# Substitutions in a minibinder against the MutS2 Smr domain

Target, the Smr domain of endonuclease MutS2 from Lacticaseibacillus casei: LDLRGERYDQAMADLDQYIDAALLAGYPSVTIIHGLGTGAIRNGVTQYLKRNRQVKTYGFAPQNAGGSGATIVNFK

Starting design, an 81-residue minibinder: SVNMKDVLEFSMEEKREVVRRVAASEGIELTEEQIQIGAQMLDMSSVPGEVKSAIAQLKQQAKNMPEYAPLIYAIIRRYAQ

A model of the two together, with the target as the first chain:
Amino acid sequence: LDLRGERYDQAMADLDQYIDAALLAGYPSVTIIHGLGTGAIRNGVTQYLKRNRQVKTYGFAPQNAGGSGATIVNFK
Amino acid sequence: SVNMKDVLEFSMEEKREVVRRVAASEGIELTEEQIQIGAQMLDMSSVPGEVKSAIAQLKQQAKNMPEYAPLIYAIIRRYAQ
């Protein structure tokens, strides 16, 4: 899911819808591209994932796959 | 004294302060963006109170982003006994 260039509120709505769809489809893992920017979307993504009970772990991607501009999410 | 369990429960602002202090102690120069990223790596554990699991996640972050490895291992060394 690529959230770059979106307004914060739209990005958070798109994130929520995407995570719901991924869980319903049975995906074990997804990647969220949020970019570097001001860090507002990155911070919002991190807070969403922290409070989602279906998330097992999450962390920044390997440097060659986006680094701190992308987050890898593993589901329970 | 402050240990890794305490650090993992800190607010984001307090985590940023940990990053700043460890970096200064180690002579590592960080931008404000890098300080924020380091603080977010400290926040990226979904298992409350499990220091061992959090250390493993931090080591994975150091592997994913080697430029942060000196900072990450300095934090582990200072706070994880």
């Amino acid at each position: 899911l690529d959230l770059r260039g979106e307004r914060y509120d739209q990005a958070m709505a798109d994130l929520d819808q995407y995570i719901d769809a991924a869980l319903l489809a049975g995906y074990p893992s997804v990647t969220i591209i949020h970019g570097l920017g001001t860090g507002a979307i990155r911070n919002g993504v991190t807070q969403y994932l922290k409070r989602n009970r279906q998330v097992k772990t999450y962390g920044f991607a390997p440097q060659n796959a986006g680094g701190s501009g992308a987050t890898i999410v593993n589901f329970k | 004294s402050v240990n890794m369990k305490d650090v993992l429960e800190f607010s984001m602002e307090e985590k940023r302060e940990v990053v700043r202090r460890v970096a200064a102690s180690e002579g590592i120069e960080l931008t404000e963006e890098q300080i924020q990223i380091g603080a977010q790596m400290l926040d990226m554990s979904s298992v409350p109170g499990e220091v061992k699991s959090a250390i493993a996640q931090l080591k994975q972050q150091a592997k994913n982003m080697p430029e942060y490895a000196p900072l990450i291992y300095a934090i582990i060394r200072r706070y994880a006994q």

The site comprised a target helix bearing Arg42, Thr46 and Lys50, a strand running from Lys56 to Ala61, and loop residues including Pro62, Gln63, Gly67 and Ser68. The binder faced it mainly with its third and fourth helices. All structures and binding effects described here were computed, and none was measured. Each mutant was made from, and compared with, the best design so far, termed the incumbent.

## The strand and the charged helix

The Gln61Met/Met65Phe mutant was predicted to bind more weakly than the starting design. Binder Gln61 had lain against target Gly59 and Phe60 and hydrogen-bonded to the Phe60 backbone, while binder Met65 had covered target Phe60, Gly67 and Ser68. The mutant could not be placed reliably. Methionine cannot reproduce the amide's bond and phenylalanine is less pliable than methionine, so either substitution may have been responsible.

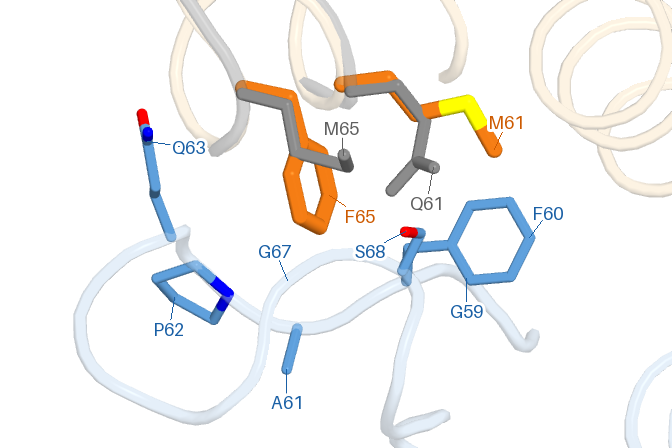
Gln61Met and Met65Phe overlaid on the earlier pose near target Gly59, Phe60, Gly67 and Ser68, with old side chains gray, new ones orange and target residues blue. These views use one predicted model apiece and draw its polar contacts as dashes; some don't hold up in repeat predictions, and the text doesn't count them.

Asp43Trp was expected to hurt binding. Binder Asp43 had formed a salt bridge with target Lys50, and with a bulky, uncharged indole in its place, no dependable pose emerged.

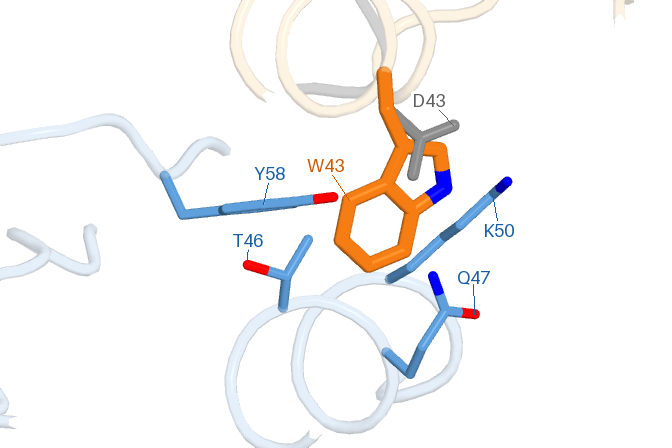
Asp43Trp overlaid on the earlier pose beside target Thr46, Gln47, Lys50 and Tyr58.

With Arg21Glu/Gln40Glu, predicted affinity rose sharply, and this mutant became the incumbent. Binder Gln40 had hydrogen-bonded to target Arg42 and Asn43, whereas Glu40 formed a salt bridge with Arg42 and kept the packing against Phe60. Binder position 21 made no persistent contact in either form. Elsewhere, binder Lys15 no longer sat near the like charge of target Lys50, and binder Asp43 lost its packing on that lysine but kept the salt bridge. The new charge pair was a plausible source of the gain, although the substitutions were not separated.

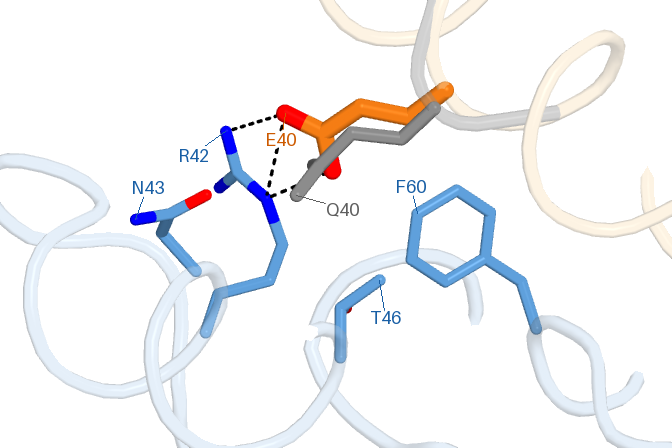
Gln40Glu among target Arg42, Asn43, Thr46 and Phe60.

Met44Ile/Glu67His was expected to be a much weaker binder and yielded no trustworthy pose. Binder Met44 had stretched across target Tyr58, Gly59 and Phe60, while binder Glu67 only grazed target Gln63. A shorter, branched isoleucine may not have spanned the strand, but the loss of charge at position 67 could also have mattered.

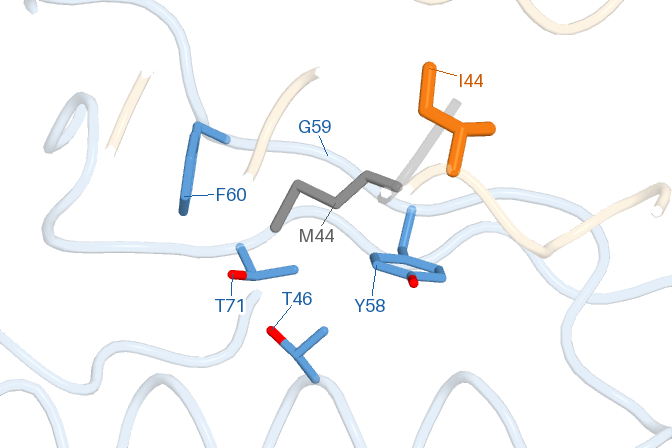
Met44Ile near target Tyr58, Gly59 and Phe60.

For Asp43Ser/Glu67Ile, predicted affinity fell steeply. The pair removed the carboxylate that bridged to target Lys50 and the one that brushed target Gln63. The binding mode became uncertain, and the loss could not be divided between them.

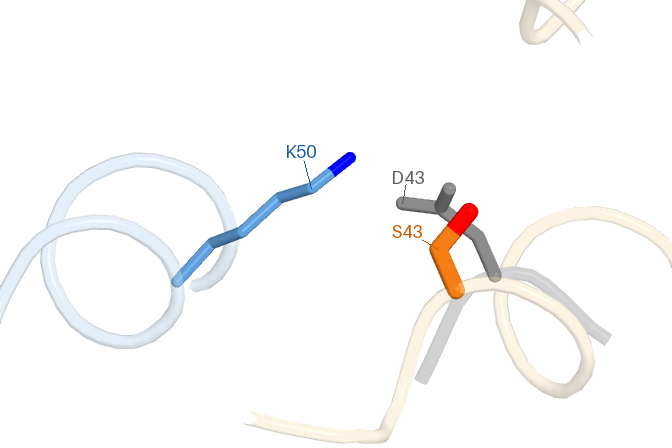
Asp43Ser beside target Lys50.

## Around target Phe60

Ile37Ala/Asn64Leu was predicted to bind far more weakly, with no well-defined pose. Binder Ile37 had packed against target Phe60 and Ser68. Binder Asn64 had hydrogen-bonded to the target Phe60 backbone, rested on Ala61 and Pro62, and made a main-chain hydrogen bond with Gln63. Alanine offers less packing surface and leucine has no polar side-chain group, and either deficit could have contributed.

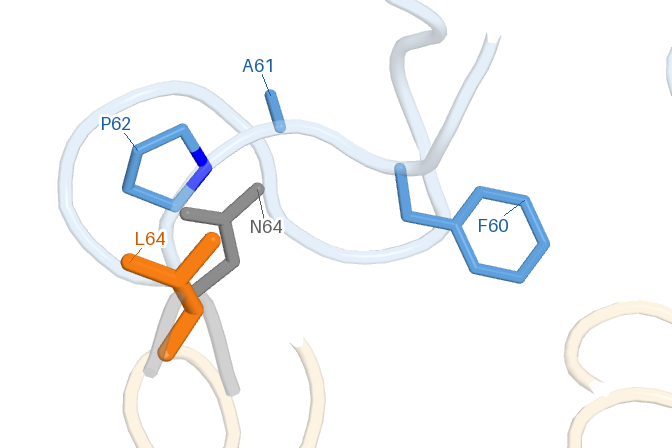
Asn64Leu near target Phe60, Ala61 and Pro62.

Gln61Phe/Asn64Leu was expected to hurt considerably. Both binder amides had bonded to the target Phe60 backbone, and their hydrophobic replacements left the complex without a reliable arrangement. This suggested that the exposed strand edge needed polar partners despite the aromatic ring beside it.

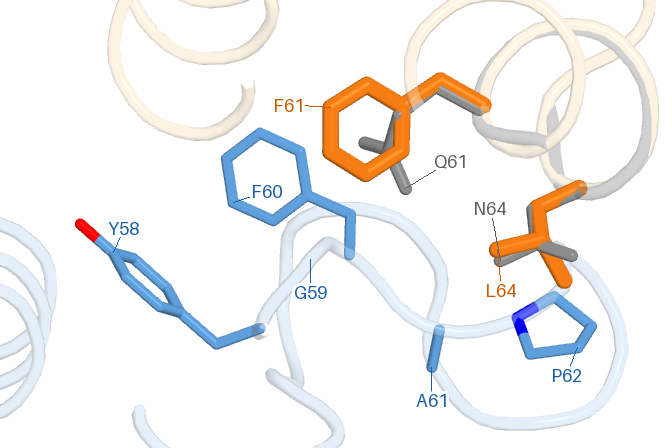
Gln61Phe and Asn64Leu overlaid on the earlier pose along target Tyr58 to Pro62.

## Target Tyr58 and neighboring contacts

Val47His/Gln57His was predicted to bind more tightly and replaced the incumbent. Binder Val47 had touched target Tyr58; His47 kept that contact, reached Lys50 and hydrogen-bonded to the Val55 backbone. Binder Gln57 had bonded to the target Tyr58 backbone in the starting design but merely leaned on Thr57 in the incumbent, and His57 restored the bond. An imidazole can both pack and hydrogen-bond, which may have suited either position.

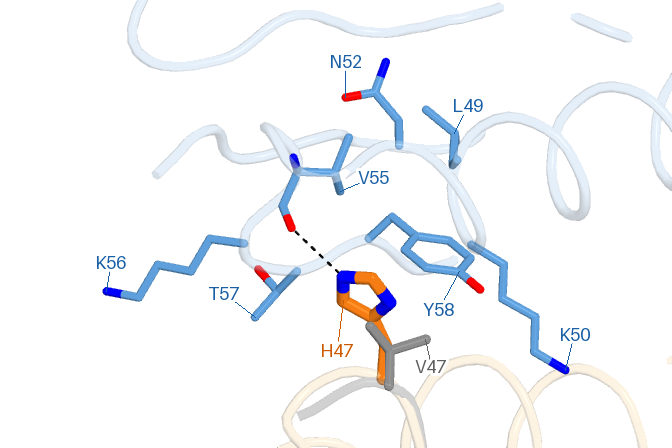
Val47His near target Lys50, Val55 and Tyr58.

Gln61Leu was expected to be a weaker binder. Leucine still packed on target Gly59 and Phe60, but the hydrogen bond to the Phe60 backbone disappeared. This single substitution indicated that packing alone did not make up for the amide.

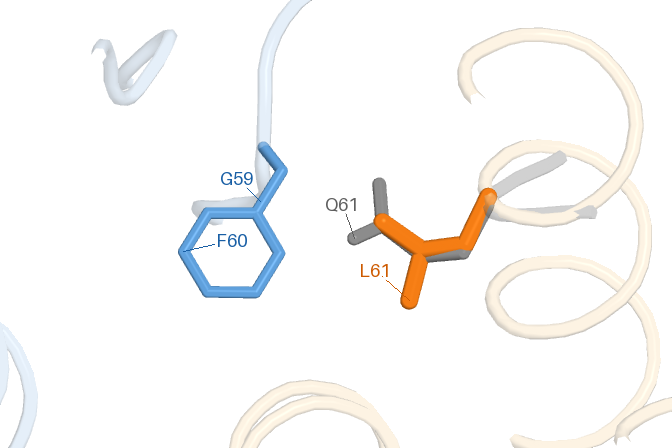
Gln61Leu against target Gly59 and Phe60.

Asp43Ser on its own caused a large fall in predicted affinity. Serine is short and neutral, unable to sustain the salt bridge to target Lys50, and no credible pose remained. This substitution could therefore have sufficed for the earlier Asp43Ser/Glu67Ile result.

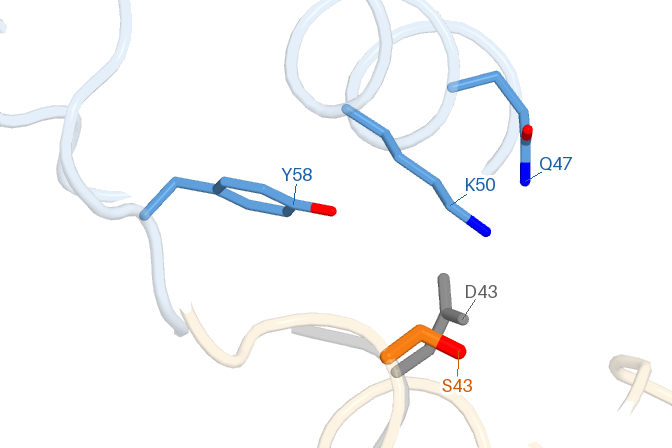
Asp43Ser near target Gln47, Lys50 and Tyr58.

## The Arg42 and Phe60 face

Glu33Ala/Ile37Gln was predicted to bind much more weakly and did not settle into a dependable pose. Binder Glu33, paired with target Arg42 at the start, by then only skimmed target Leu36, whereas binder Ile37 packed on target Arg42, Phe60 and Ser68. A polar amide in that snug position was the likelier cause, though it was not tested alone.

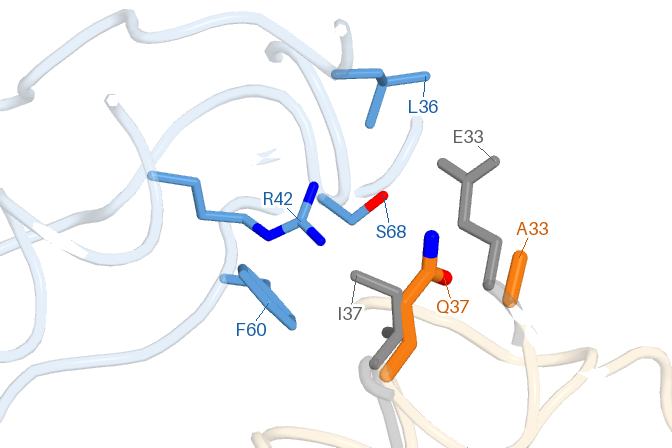
Glu33Ala and Ile37Gln near target Leu36, Arg42, Phe60 and Ser68.

Glu40His lowered predicted affinity. Histidine retained the packing on target Arg42 and Phe60 and added packing and a hydrogen bond to Thr46, but it gave up the salt bridge to Arg42. Charge pairing apparently mattered more here than a broader contact surface.

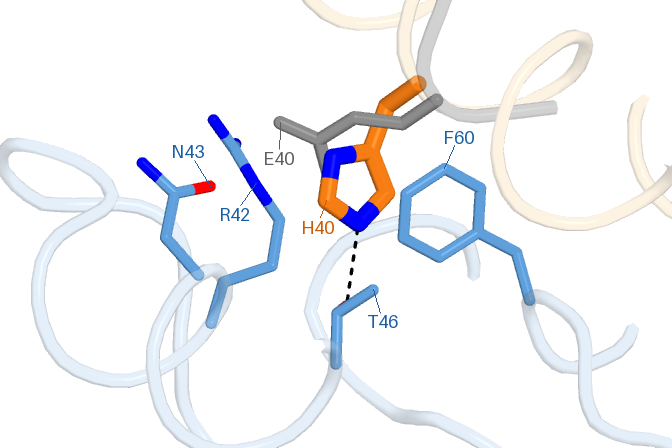
Glu40His among target Arg42, Asn43, Thr46 and Phe60.

Glu33Ala/Gln61Leu was expected to hurt binding. Binder Ala33 had no lasting target contact, and binder Leu61 again packed on target Gly59 and Phe60 without the backbone bond. The outcome resembled that of Gln61Leu alone, suggesting that position 33 contributed little.

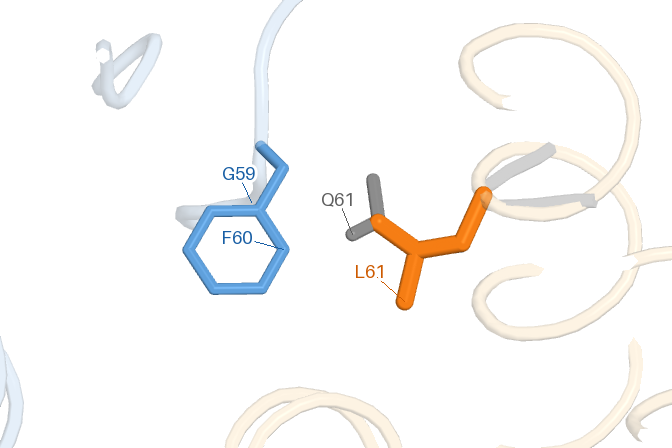
Gln61Leu beside target Gly59 and Phe60.

## The Tyr58 backbone and Lys50

His57Asp was expected to be a far weaker binder. The hydrogen bond to the target Tyr58 backbone was lost, and the aspartate made only glancing contact with target Thr57. Binder Gln61 also lost its packing on target Gly59 and Phe60. A short carboxylate, normally unable to donate a hydrogen bond, may have loosened the fit along this strand.

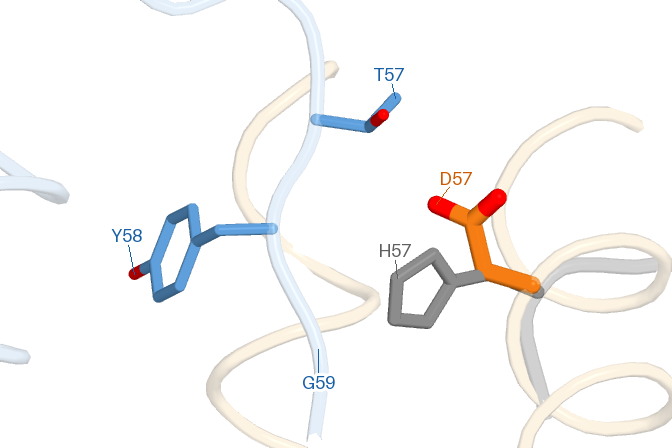
His57Asp beside target Thr57, Tyr58 and Gly59.

Predicted affinity fell with Asp43Glu/His57Asn. Binder Glu43 kept the salt bridge to target Lys50, packed on Thr46 and Lys50 and hydrogen-bonded to Gln47, while binder Asn57 preserved the bond to the Tyr58 backbone. Binder His47 gained a bond to the target Lys50 backbone and packing on Val55, but binder Lys15 again approached the positive charge of Lys50. Apart from that possible repulsion, the contacts did not explain the decline.

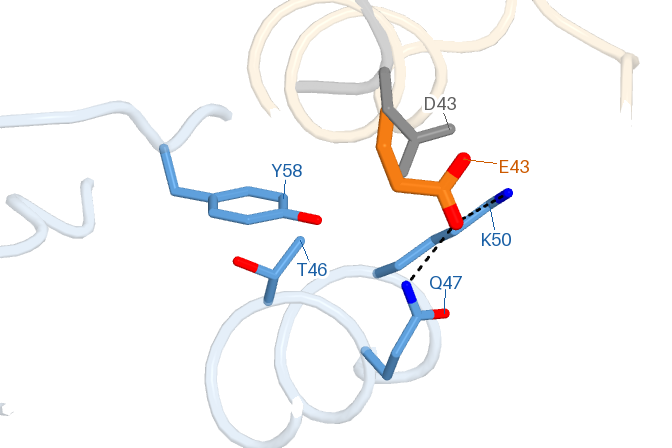
Asp43Glu near target Thr46, Gln47, Lys50 and Tyr58.

His47Ala left predicted affinity essentially unchanged, and the incumbent was retained. Alanine gave up the packing on target Lys50 and the bond to the Val55 backbone, and scarcely reached Tyr58. Those contacts thus seemed dispensable, which pointed to His57 as the likelier source of the gain from the histidine pair.

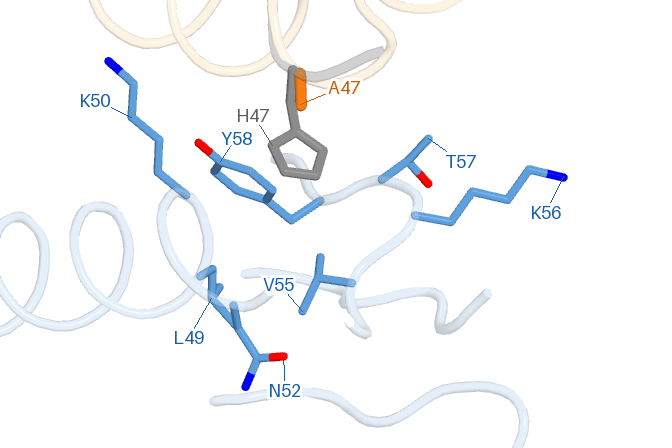
His47Ala near target Lys50, Val55 and Tyr58.

## The periphery and the central helix

Glu67Asp was predicted to bind more tightly and was carried forward as the incumbent. Binder Glu67 had made only marginal contact with target Gln63, and the shorter aspartate kept the charge but had no persistent partner. The contacts did not account for the improvement.

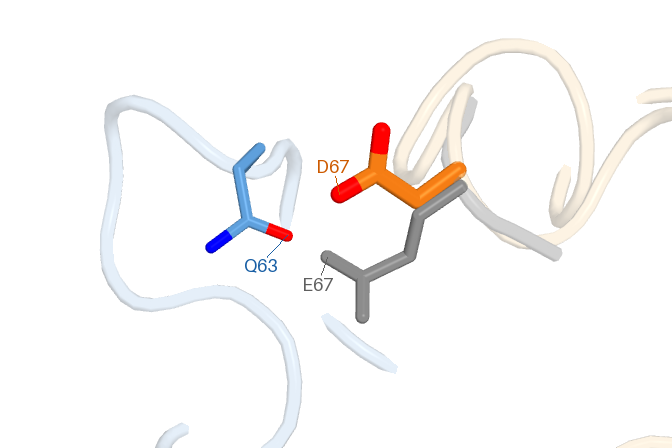
Glu67Asp near target Gln63.

Asp43Glu/Met44Phe was expected to hurt severely, and its placement on the target was unresolved. Binder Asp43 had paired with target Lys50, and binder Met44 had lain across target Tyr58 to Phe60. Because Glu43 had earlier been compatible with a defined pose, suspicion fell on the rigid phenyl ring, which may have fitted poorly where the flexible methionine had been.

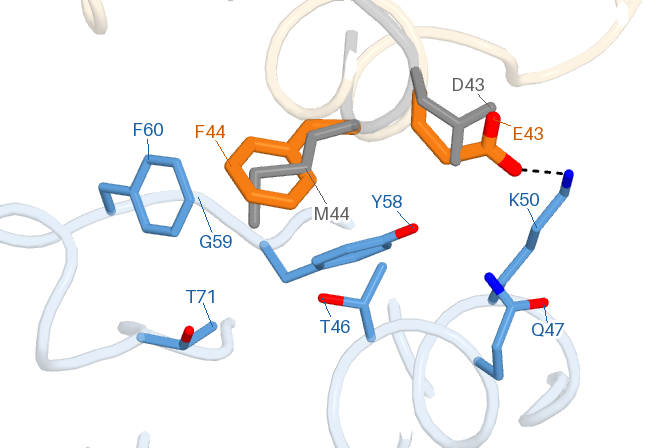
Asp43Glu and Met44Phe near target Lys50, Tyr58, Gly59 and Phe60.

Val2Asn/Ser45Ala was expected to bind about as well as the incumbent and was not adopted. Neither binder position engaged the target consistently before or after substitution, in keeping with the neutral result.

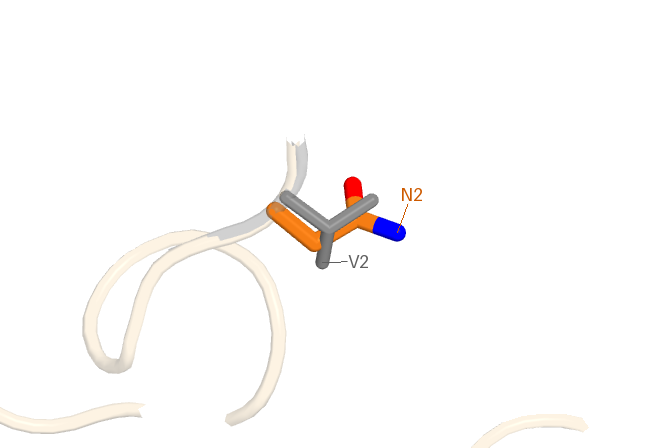
Val2Asn, with no target residue close enough to be drawn.

## The resulting interface

The best design carried Arg21Glu, Gln40Glu, Val47His, Gln57His and Glu67Asp. It had a confidently modelled interface and was predicted to bind far more tightly than the starting design.

Final sequence: SVNMKDVLEFSMEEKREVVREVAASEGIELTEEQIQIGAEMLDMSSHPGEVKSAIAHLKQQAKNMPDYAPLIYAIIRRYAQ

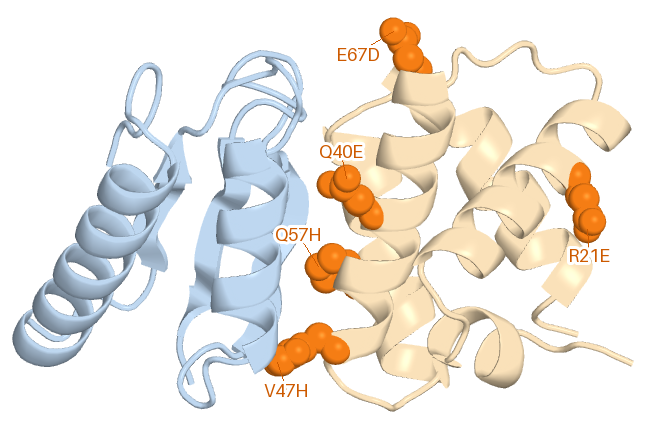
The final complex, with the target pale blue, the binder pale orange and side chains that differ from the start shown as orange spheres.

The predictions favored a binder with a carboxylate opposite each of two positive charges on the target helix: Glu40 for Arg42 and Asp43 for Lys50. Neutral replacements at either position lowered predicted affinity, and binder Lys15 seemed best kept away from Lys50. Along the target strand, they favored side chains that hydrogen-bond to backbone, with His57 at Tyr58 and Gln61 and Asn64 at Phe60. Aspartate at 57 and leucine at 61 were disfavored, as was every pair that made 61 or 64 hydrophobic.

Binder Ile37, Met41, Met44 and Met65 supplied the nonpolar packing around target Phe60. Met41 was never varied and the others were changed only in pairs, but the results argued against a small or polar residue at 37, a branched or aromatic one at 44, and possibly an aromatic one at 65. Position 47 tolerated alanine, and position 67 preferred aspartate for no evident structural reason. Overall, the predictions favored preserving charge pairs and backbone hydrogen bonds over trading them for extra bulk or contact surface.